The site on this TetR family transcriptional regulator from Eubacteriales posed a problem of mixed chemistry. Its surface was largely helical and rich in glutamate, with basic, aromatic and aliphatic side chains set among the acids. A nanobody had to cover the greasy parts without burying charges that had no partner.

The target sequence: MGTKERRETEIEAFRSKIFDAASRILIDEGYEKLSIRKIAKIIDYSPGAIYHYFSSKAEILLMLYEENEKKIAEKLIEIPIDESNPEDTYVNVIKTFINLTLEAPDHYTAVFLNPIEILQDKVGMLREENISENFLRLYKVGIEAGKFDPNDFKTKIQLIWIYTNGLISRLVLEDDISIERRNLLIEKHCSYIRDMLLLKNNKE

The starting nanobody: DVQLVESGGGLVQPGGSLRLSCAASESILRKHFMAWYRQGPGEQRELVAVITTKGFTLYADSVKGRFTISRDNAKNMVYLLMSNLRPEDTAVYYCNRVAGVPWGQGTQVTVSS

Structures and outcomes alike came from computation, and none was measured in an assay. Residues are numbered sequentially along each chain, not by an antibody scheme.

In the starting model, the binder's Phe33 in CDR1 lay against target Tyr65 and Glu66, and its framework Tyr37 hydrogen-bonded to target Glu59. CDR2 reached target Leu62, Leu126 and Asn130, while CDR3 worked around target Glu12, Arg15, Tyr53 and Phe54. Each trial made one mutation in the parent, the best design up to that point.

## Trial 1: F56I

With F56I, the binder was predicted to bind the target more readily. In CDR2, Phe56 had rested on target Leu126, whereas isoleucine also reached Met125 and Glu129. Elsewhere, binder Leu47 met target Ile118, binder Thr57 gained a backbone hydrogen bond with target Lys122, and binder Lys64 formed a salt bridge with target Asp121. The smaller hydrophobic side chain may have let this whole face settle closer. This variant became the parent.

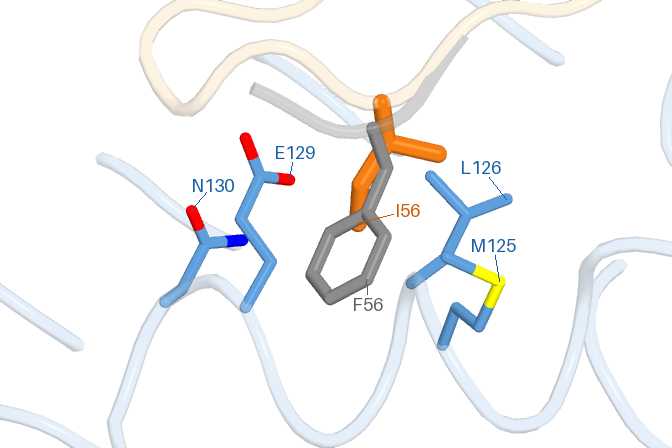
F56I beside target Met125, Leu126, Glu129 and Asn130, with the old side chain gray, the new one orange and target residues blue. The close-ups each come from a single predicted structure, whose polar contacts are dashed; the text goes by what most predictions agree on, which may be fewer bonds.

## Trial 2: I56R

The I56R variant was one to drop, with weaker predicted binding. Arginine only grazed target Met125, Leu126 and Glu129, where isoleucine had packed, and binder Leu58 left target Ile118 and Lys122 for Asp121. No salt bridge to Glu129 appeared, so the mutation probably gave up hydrophobic packing for little return.

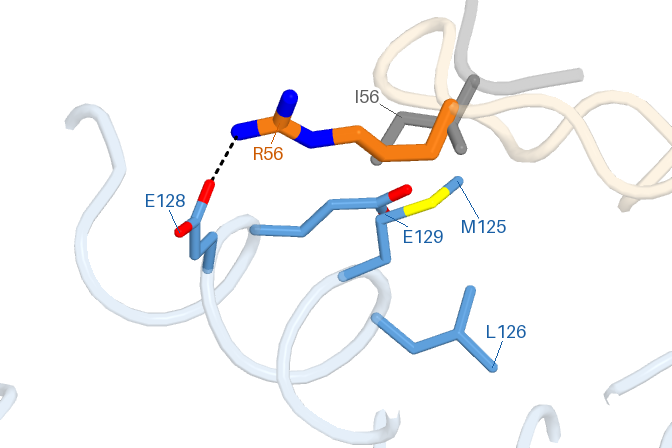
I56R with target Met125, Leu126, Glu128 and Glu129.

## Trial 3: R97H

When R97H was introduced, the model showed looser binding, and the parent stayed. Arg97 in CDR3 had formed a salt bridge with target Glu12 and lain against target Arg15 despite their like charges. Histidine, shorter and mostly neutral, lost the bridge and hardly reached Arg15. A new contact between binder Val98 and target Met63 apparently did not compensate.

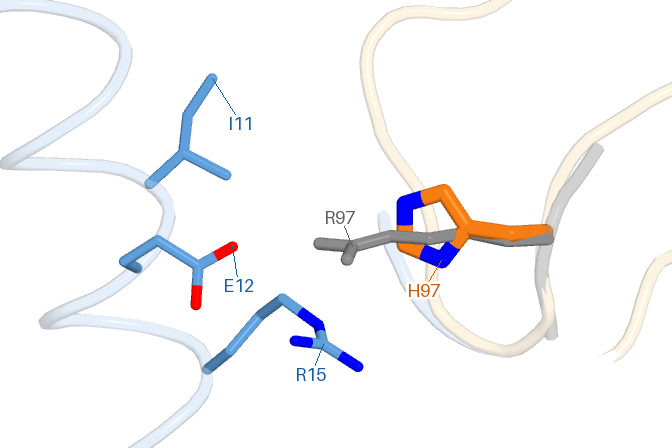
R97H with target Ile11, Glu12 and Arg15.

## Trial 4: F33H

F33H seemed to diminish predicted affinity sharply and was discarded. Binder Phe33 had packed against target Tyr65 and Glu66, with a backbone hydrogen bond to the latter. With histidine, the nanobody could not be placed reliably, leaving no new contacts to read. I suspect a smaller, more polar ring was a poor substitute for the phenyl surface.

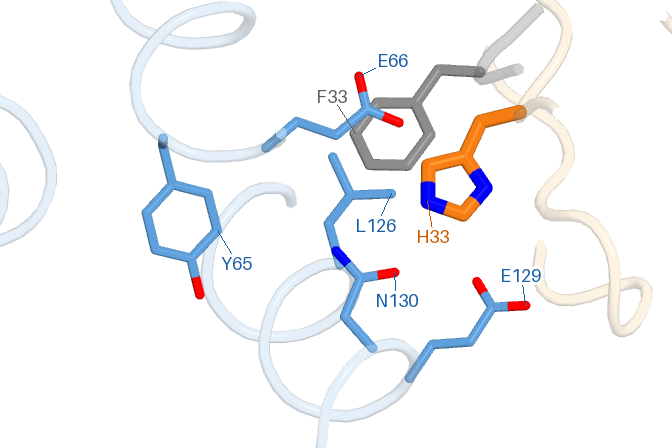
F33H with target Tyr65, Glu66, Leu126, Glu129 and Asn130.

## Trial 5: F33V

The way I saw it, F33V was a large loss for modelled binding. Again no trustworthy complex emerged, and the binder kept Phe33. Valine is hydrophobic but short and branched near the backbone, which suggested that covering target Tyr65 and Glu66 took reach as well as greasiness.

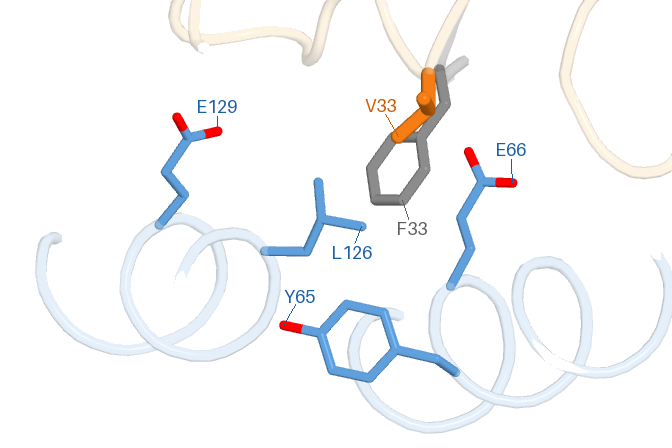
F33V with target Tyr65, Glu66, Leu126 and Glu129.

## Trial 6: T52R

Carrying T52R, the binder was expected to bind far less readily, and the mutation was dropped. Thr52 in CDR2 had sat against target Glu129, so arginine might have looked like a natural partner. Yet the variant found no convincing binding mode. The likeliest reading was that a long, charged side chain did not fit where threonine had.

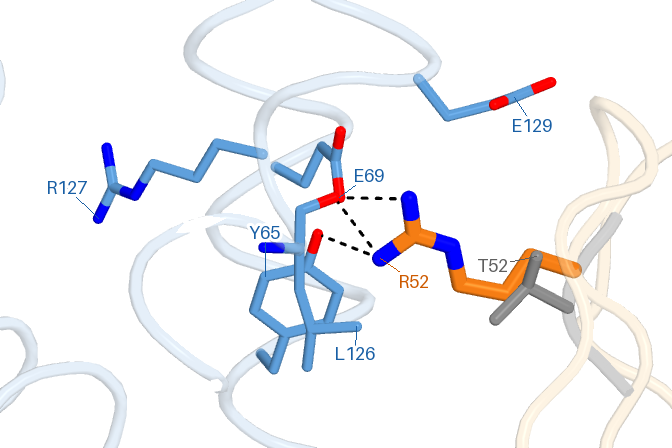
T52R with target Tyr65, Glu69, Leu126, Arg127 and Glu129.

## Trial 7: Y59R

The Y59R variant brought no real gain or loss in predicted binding and was not kept. Tyrosine and arginine alike only brushed target Ile118 from this CDR2 position. The backbone hydrogen bond between binder Thr57 and target Lys122 disappeared without evident cost, suggesting that it had contributed little.

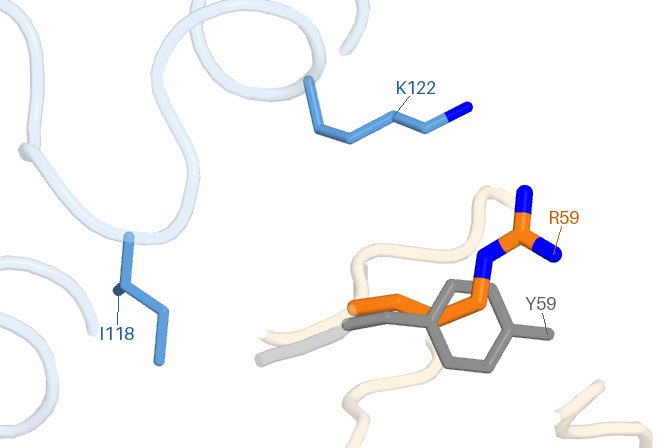
Y59R with target Ile118 and Lys122.

## Trial 8: G55A

On introducing G55A, we saw computed binding hold steady. Neither glycine nor alanine made lasting contact with the target from this part of CDR2, although binder Leu58 slipped off target Ile118. The loop appeared to tolerate a methyl group without profiting from it, and the parent was unchanged.

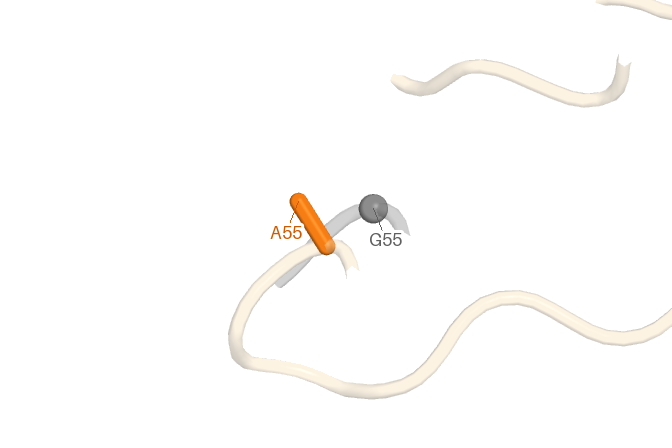
G55A, with no target residue close enough to be drawn.

## Trial 9: L58V

L58V appeared to lower modelled affinity, so leucine stayed. In CDR2, Leu58 had packed against target Ile118 and Lys122. Valine kept both and added Leu119, while binder His32 gained a hydrogen bond to target Glu66. The contacts did not explain this loss.

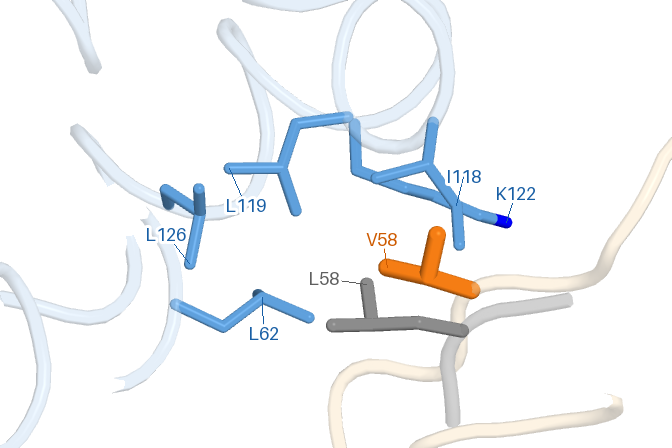
L58V with target Leu62, Ile118, Leu119, Lys122 and Leu126.

## Trial 10: V98I

To my eye, V98I was a gain for predicted binding. Val98 in CDR3 had made a backbone hydrogen bond with target Arg15 and leaned on target Leu62. Isoleucine preserved both and extended to target Met63, while binder Leu58 picked up target Leu119. The extra carbon plausibly covered the hydrophobic patch more completely. V98I joined F56I in the parent.

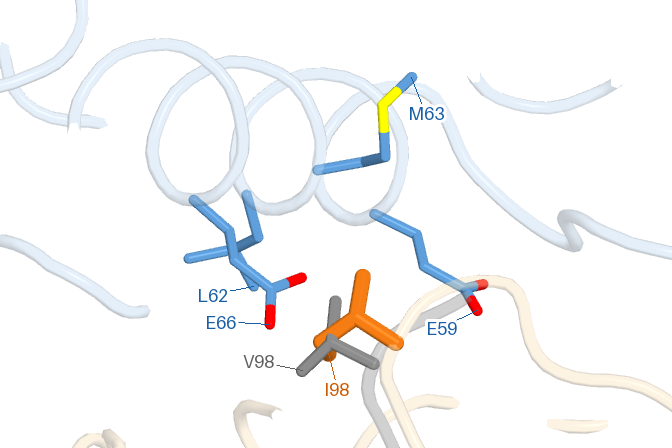
V98I with target Glu59, Leu62, Met63 and Glu66.

## Trial 11: V101T

With V101T, the binder was predicted to bind much as before, and the mutation was not retained. Val101 in CDR3 had touched target Ile11, His52 and Tyr53, while the similarly shaped but polar threonine held only Tyr53. The lost contacts were probably peripheral.

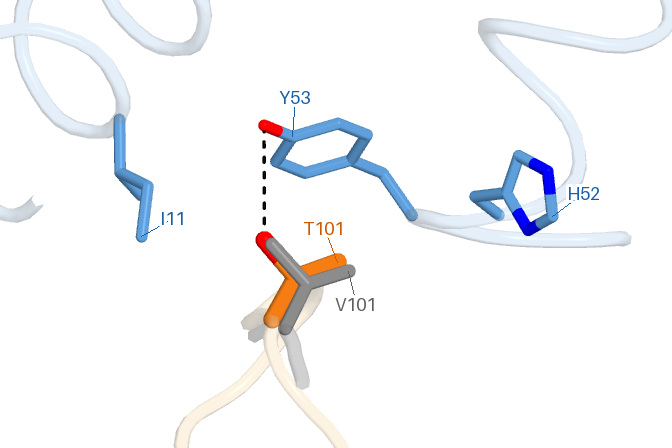
V101T with target Ile11, His52 and Tyr53.

## Trial 12: A99W

The A99W variant was a discard, with far worse computed binding. Ala99 in CDR3 had nestled against target Phe54 and made a backbone hydrogen bond with target Glu59. Tryptophan left the model without a dependable arrangement of the two proteins. Where the main chain came so close to the target, there was presumably no room for an indole.

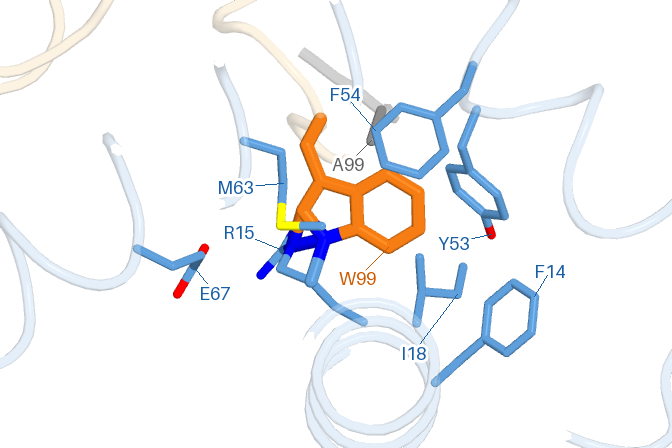
A99W with target Phe14, Arg15, Ile18, Tyr53, Phe54, Met63 and Glu67.

## Trial 13: K54E

Once K54E was introduced, the prediction was for tighter binding. Lys54 in CDR2 had simply rested on target Glu129. Glutamate instead lay against target Glu69, Ser132 and Asn134, hydrogen-bonding to Ser132 and to the backbone of Glu133 and Asn134. Its own backbone also bonded with that of Glu133.

Elsewhere, binder His32 gained a hydrogen bond to target Glu66, and binder Phe33 and Val50 gained contact with target Glu69 and Leu62, respectively. Binder Ile56, Thr57 and Leu58 let go of target Leu126, Lys122 and Leu119, in that order. Adding an acid to an acidic site looks unpromising, but a carboxylate is a good acceptor for hydroxyls and backbone amides at the start of a helix. That local fit may have outweighed the repulsion. K54E was carried forward in the parent.

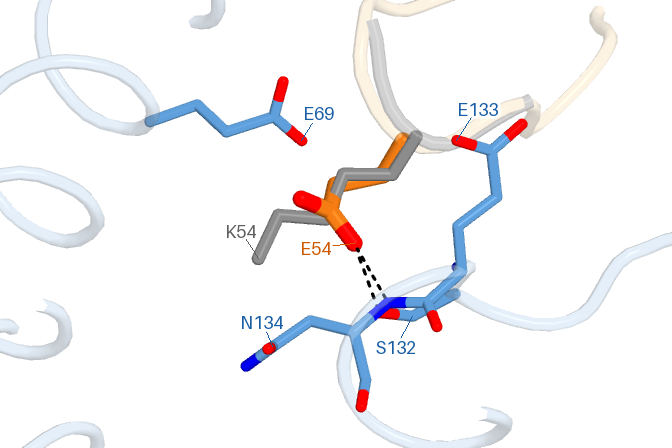
K54E, with the old binder laid onto the new pose, beside target Glu69, Ser132, Glu133 and Asn134.

## Trial 14: R97E

R97E seemed to cut predicted affinity severely and was rejected. No credible complex remained to inspect, but the mutation put an acid where binder Arg97 had paired with target Glu12. Nearby target Arg15 evidently offered no rescue. Together with the milder loss from histidine, this suggested that removing the positive charge hurt and reversing it hurt more.

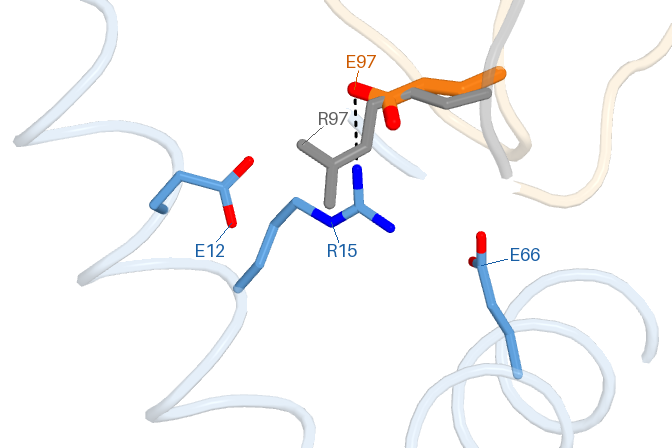
R97E with target Glu12, Arg15 and Glu66.

## Trial 15: F33K

As I read it, F33K was a heavy loss for computed binding, and the parent stood. Binder Phe33 by now covered target Tyr65, Glu66 and Glu69. Lysine offered those acids a complementary charge, yet the model could not settle on a placement. These glutamates seemed to serve the position mainly as a packing surface.

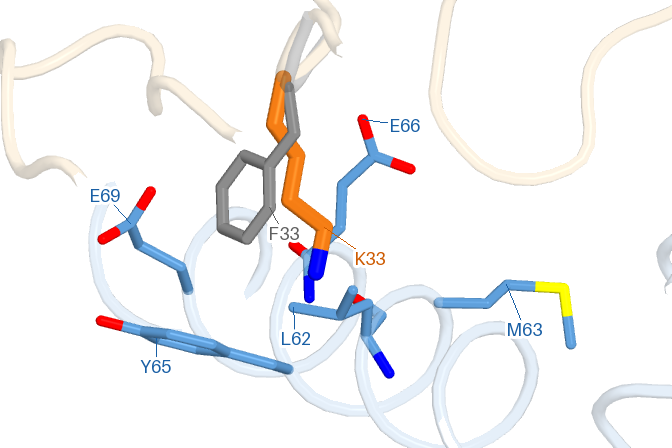
F33K, with the variant laid onto the earlier design's pose, beside target Leu62, Met63, Tyr65, Glu66 and Glu69.

## Trial 16: G55H

Given G55H, the binder was expected to bind about as readily as before, so glycine stayed. Binder Gly55 had only skimmed target Asn130 and Glu133, whereas histidine packed against Glu133 and hydrogen-bonded to it. A bond at the rim may do little more than replace one to water, which could explain the lack of benefit.

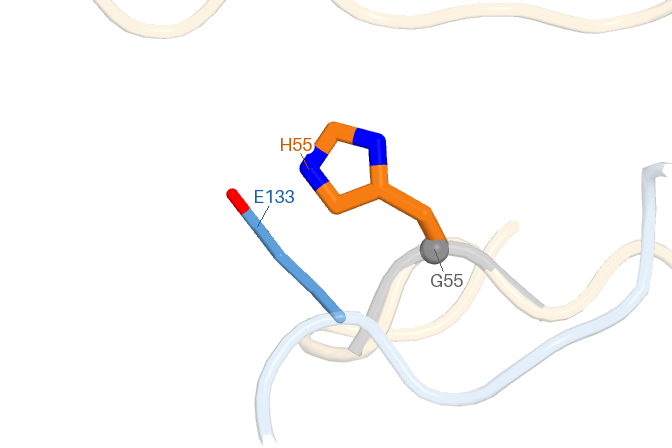
G55H with target Glu133.

## Trial 17: I98N

The I98N variant was set aside, predicted to bind far worse. Binder Ile98 had lain across target Glu59, Leu62 and Met63, with a backbone hydrogen bond to Arg15. Asparagine yielded no reliable docking. Since valine had served and isoleucine had done better, I inferred that this spot needed nonpolar bulk, which an amide of similar size could not supply.

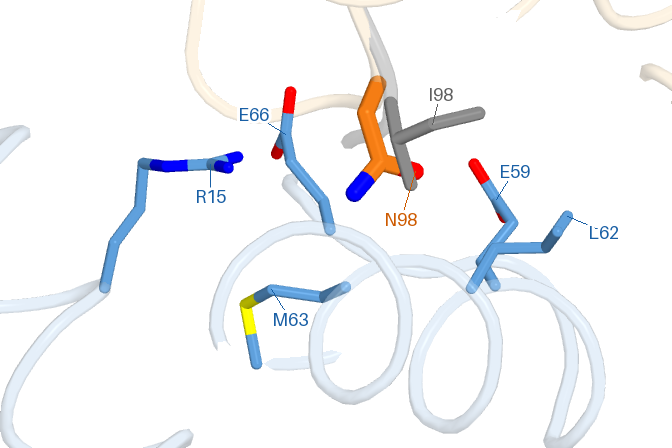
I98N, with the variant laid onto the earlier design's pose, beside target Arg15, Glu59, Leu62, Met63 and Glu66.

## Trial 18: F33M

F33M appeared to diminish modelled affinity and was not kept. Methionine retained the contacts with target Tyr65 and Glu66, backbone hydrogen bond included, but traded Glu69 for Leu62 as the pose shifted. Binder His32, Val50 and Thr52 lost their respective holds on target Glu66, Leu62 and Tyr65, while CDR2 regained target Leu126 and Glu129. A long hydrophobic chain seemed to replace the ring better than histidine, valine or lysine had, though still imperfectly.

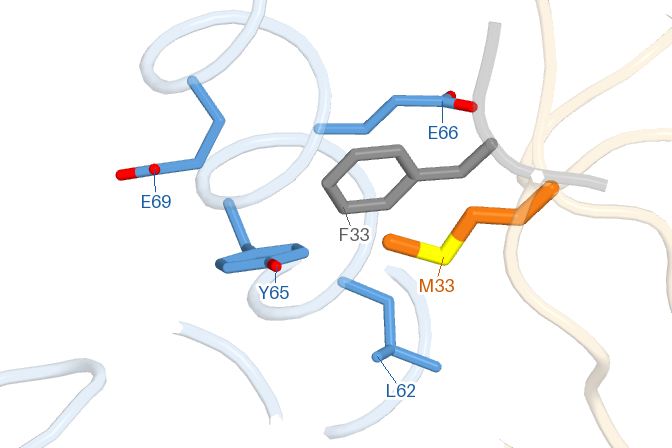
F33M with target Leu62, Tyr65, Glu66 and Glu69.

## The resulting design

The best design was K54E/F56I/V98I. It was predicted to bind far better than the starting nanobody, and its interface was modelled with confidence.

Its sequence: DVQLVESGGGLVQPGGSLRLSCAASESILRKHFMAWYRQGPGEQRELVAVITTEGITLYADSVKGRFTISRDNAKNMVYLLMSNLRPEDTAVYYCNRIAGVPWGQGTQVTVSS

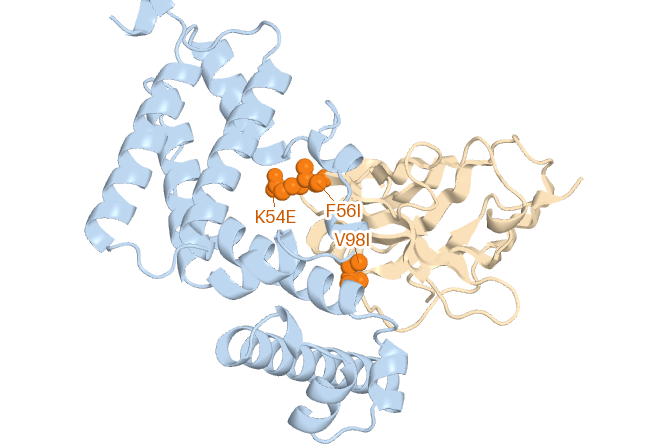
The whole final complex, with the target pale blue, the binder pale orange and the side chains changed by K54E/F56I/V98I as orange spheres.

## What this target wanted

The predictions favored well-fitted hydrophobic side chains against the target helix running through Leu62, Met63, Tyr65 and Glu66. On the binder, that meant phenylalanine at 33 and isoleucine at 98. Isoleucine was also preferred at 56, where it ended up against target Asn130 and Ile131, and leucine did better than valine at 58.

Charges were favored where they had specific partners: binder Arg97 with target Glu12, and binder Glu54 with target Ser132 and the backbone just beyond it. In the framework, Tyr37 bonded to target Glu59 and Lys64 paired with target Asp121, though neither was tested by mutation. Binder positions 55, 59 and 101 accepted the substitutions tried without benefit.

The predictions argued against large side chains in place of binder Thr52 or Ala99, a polar residue at 98, loss of the positive charge at 97, and every replacement tried for Phe33. They also gave no support to adding positive charge merely because the site was acidic, since no new arginine or lysine improved predicted binding.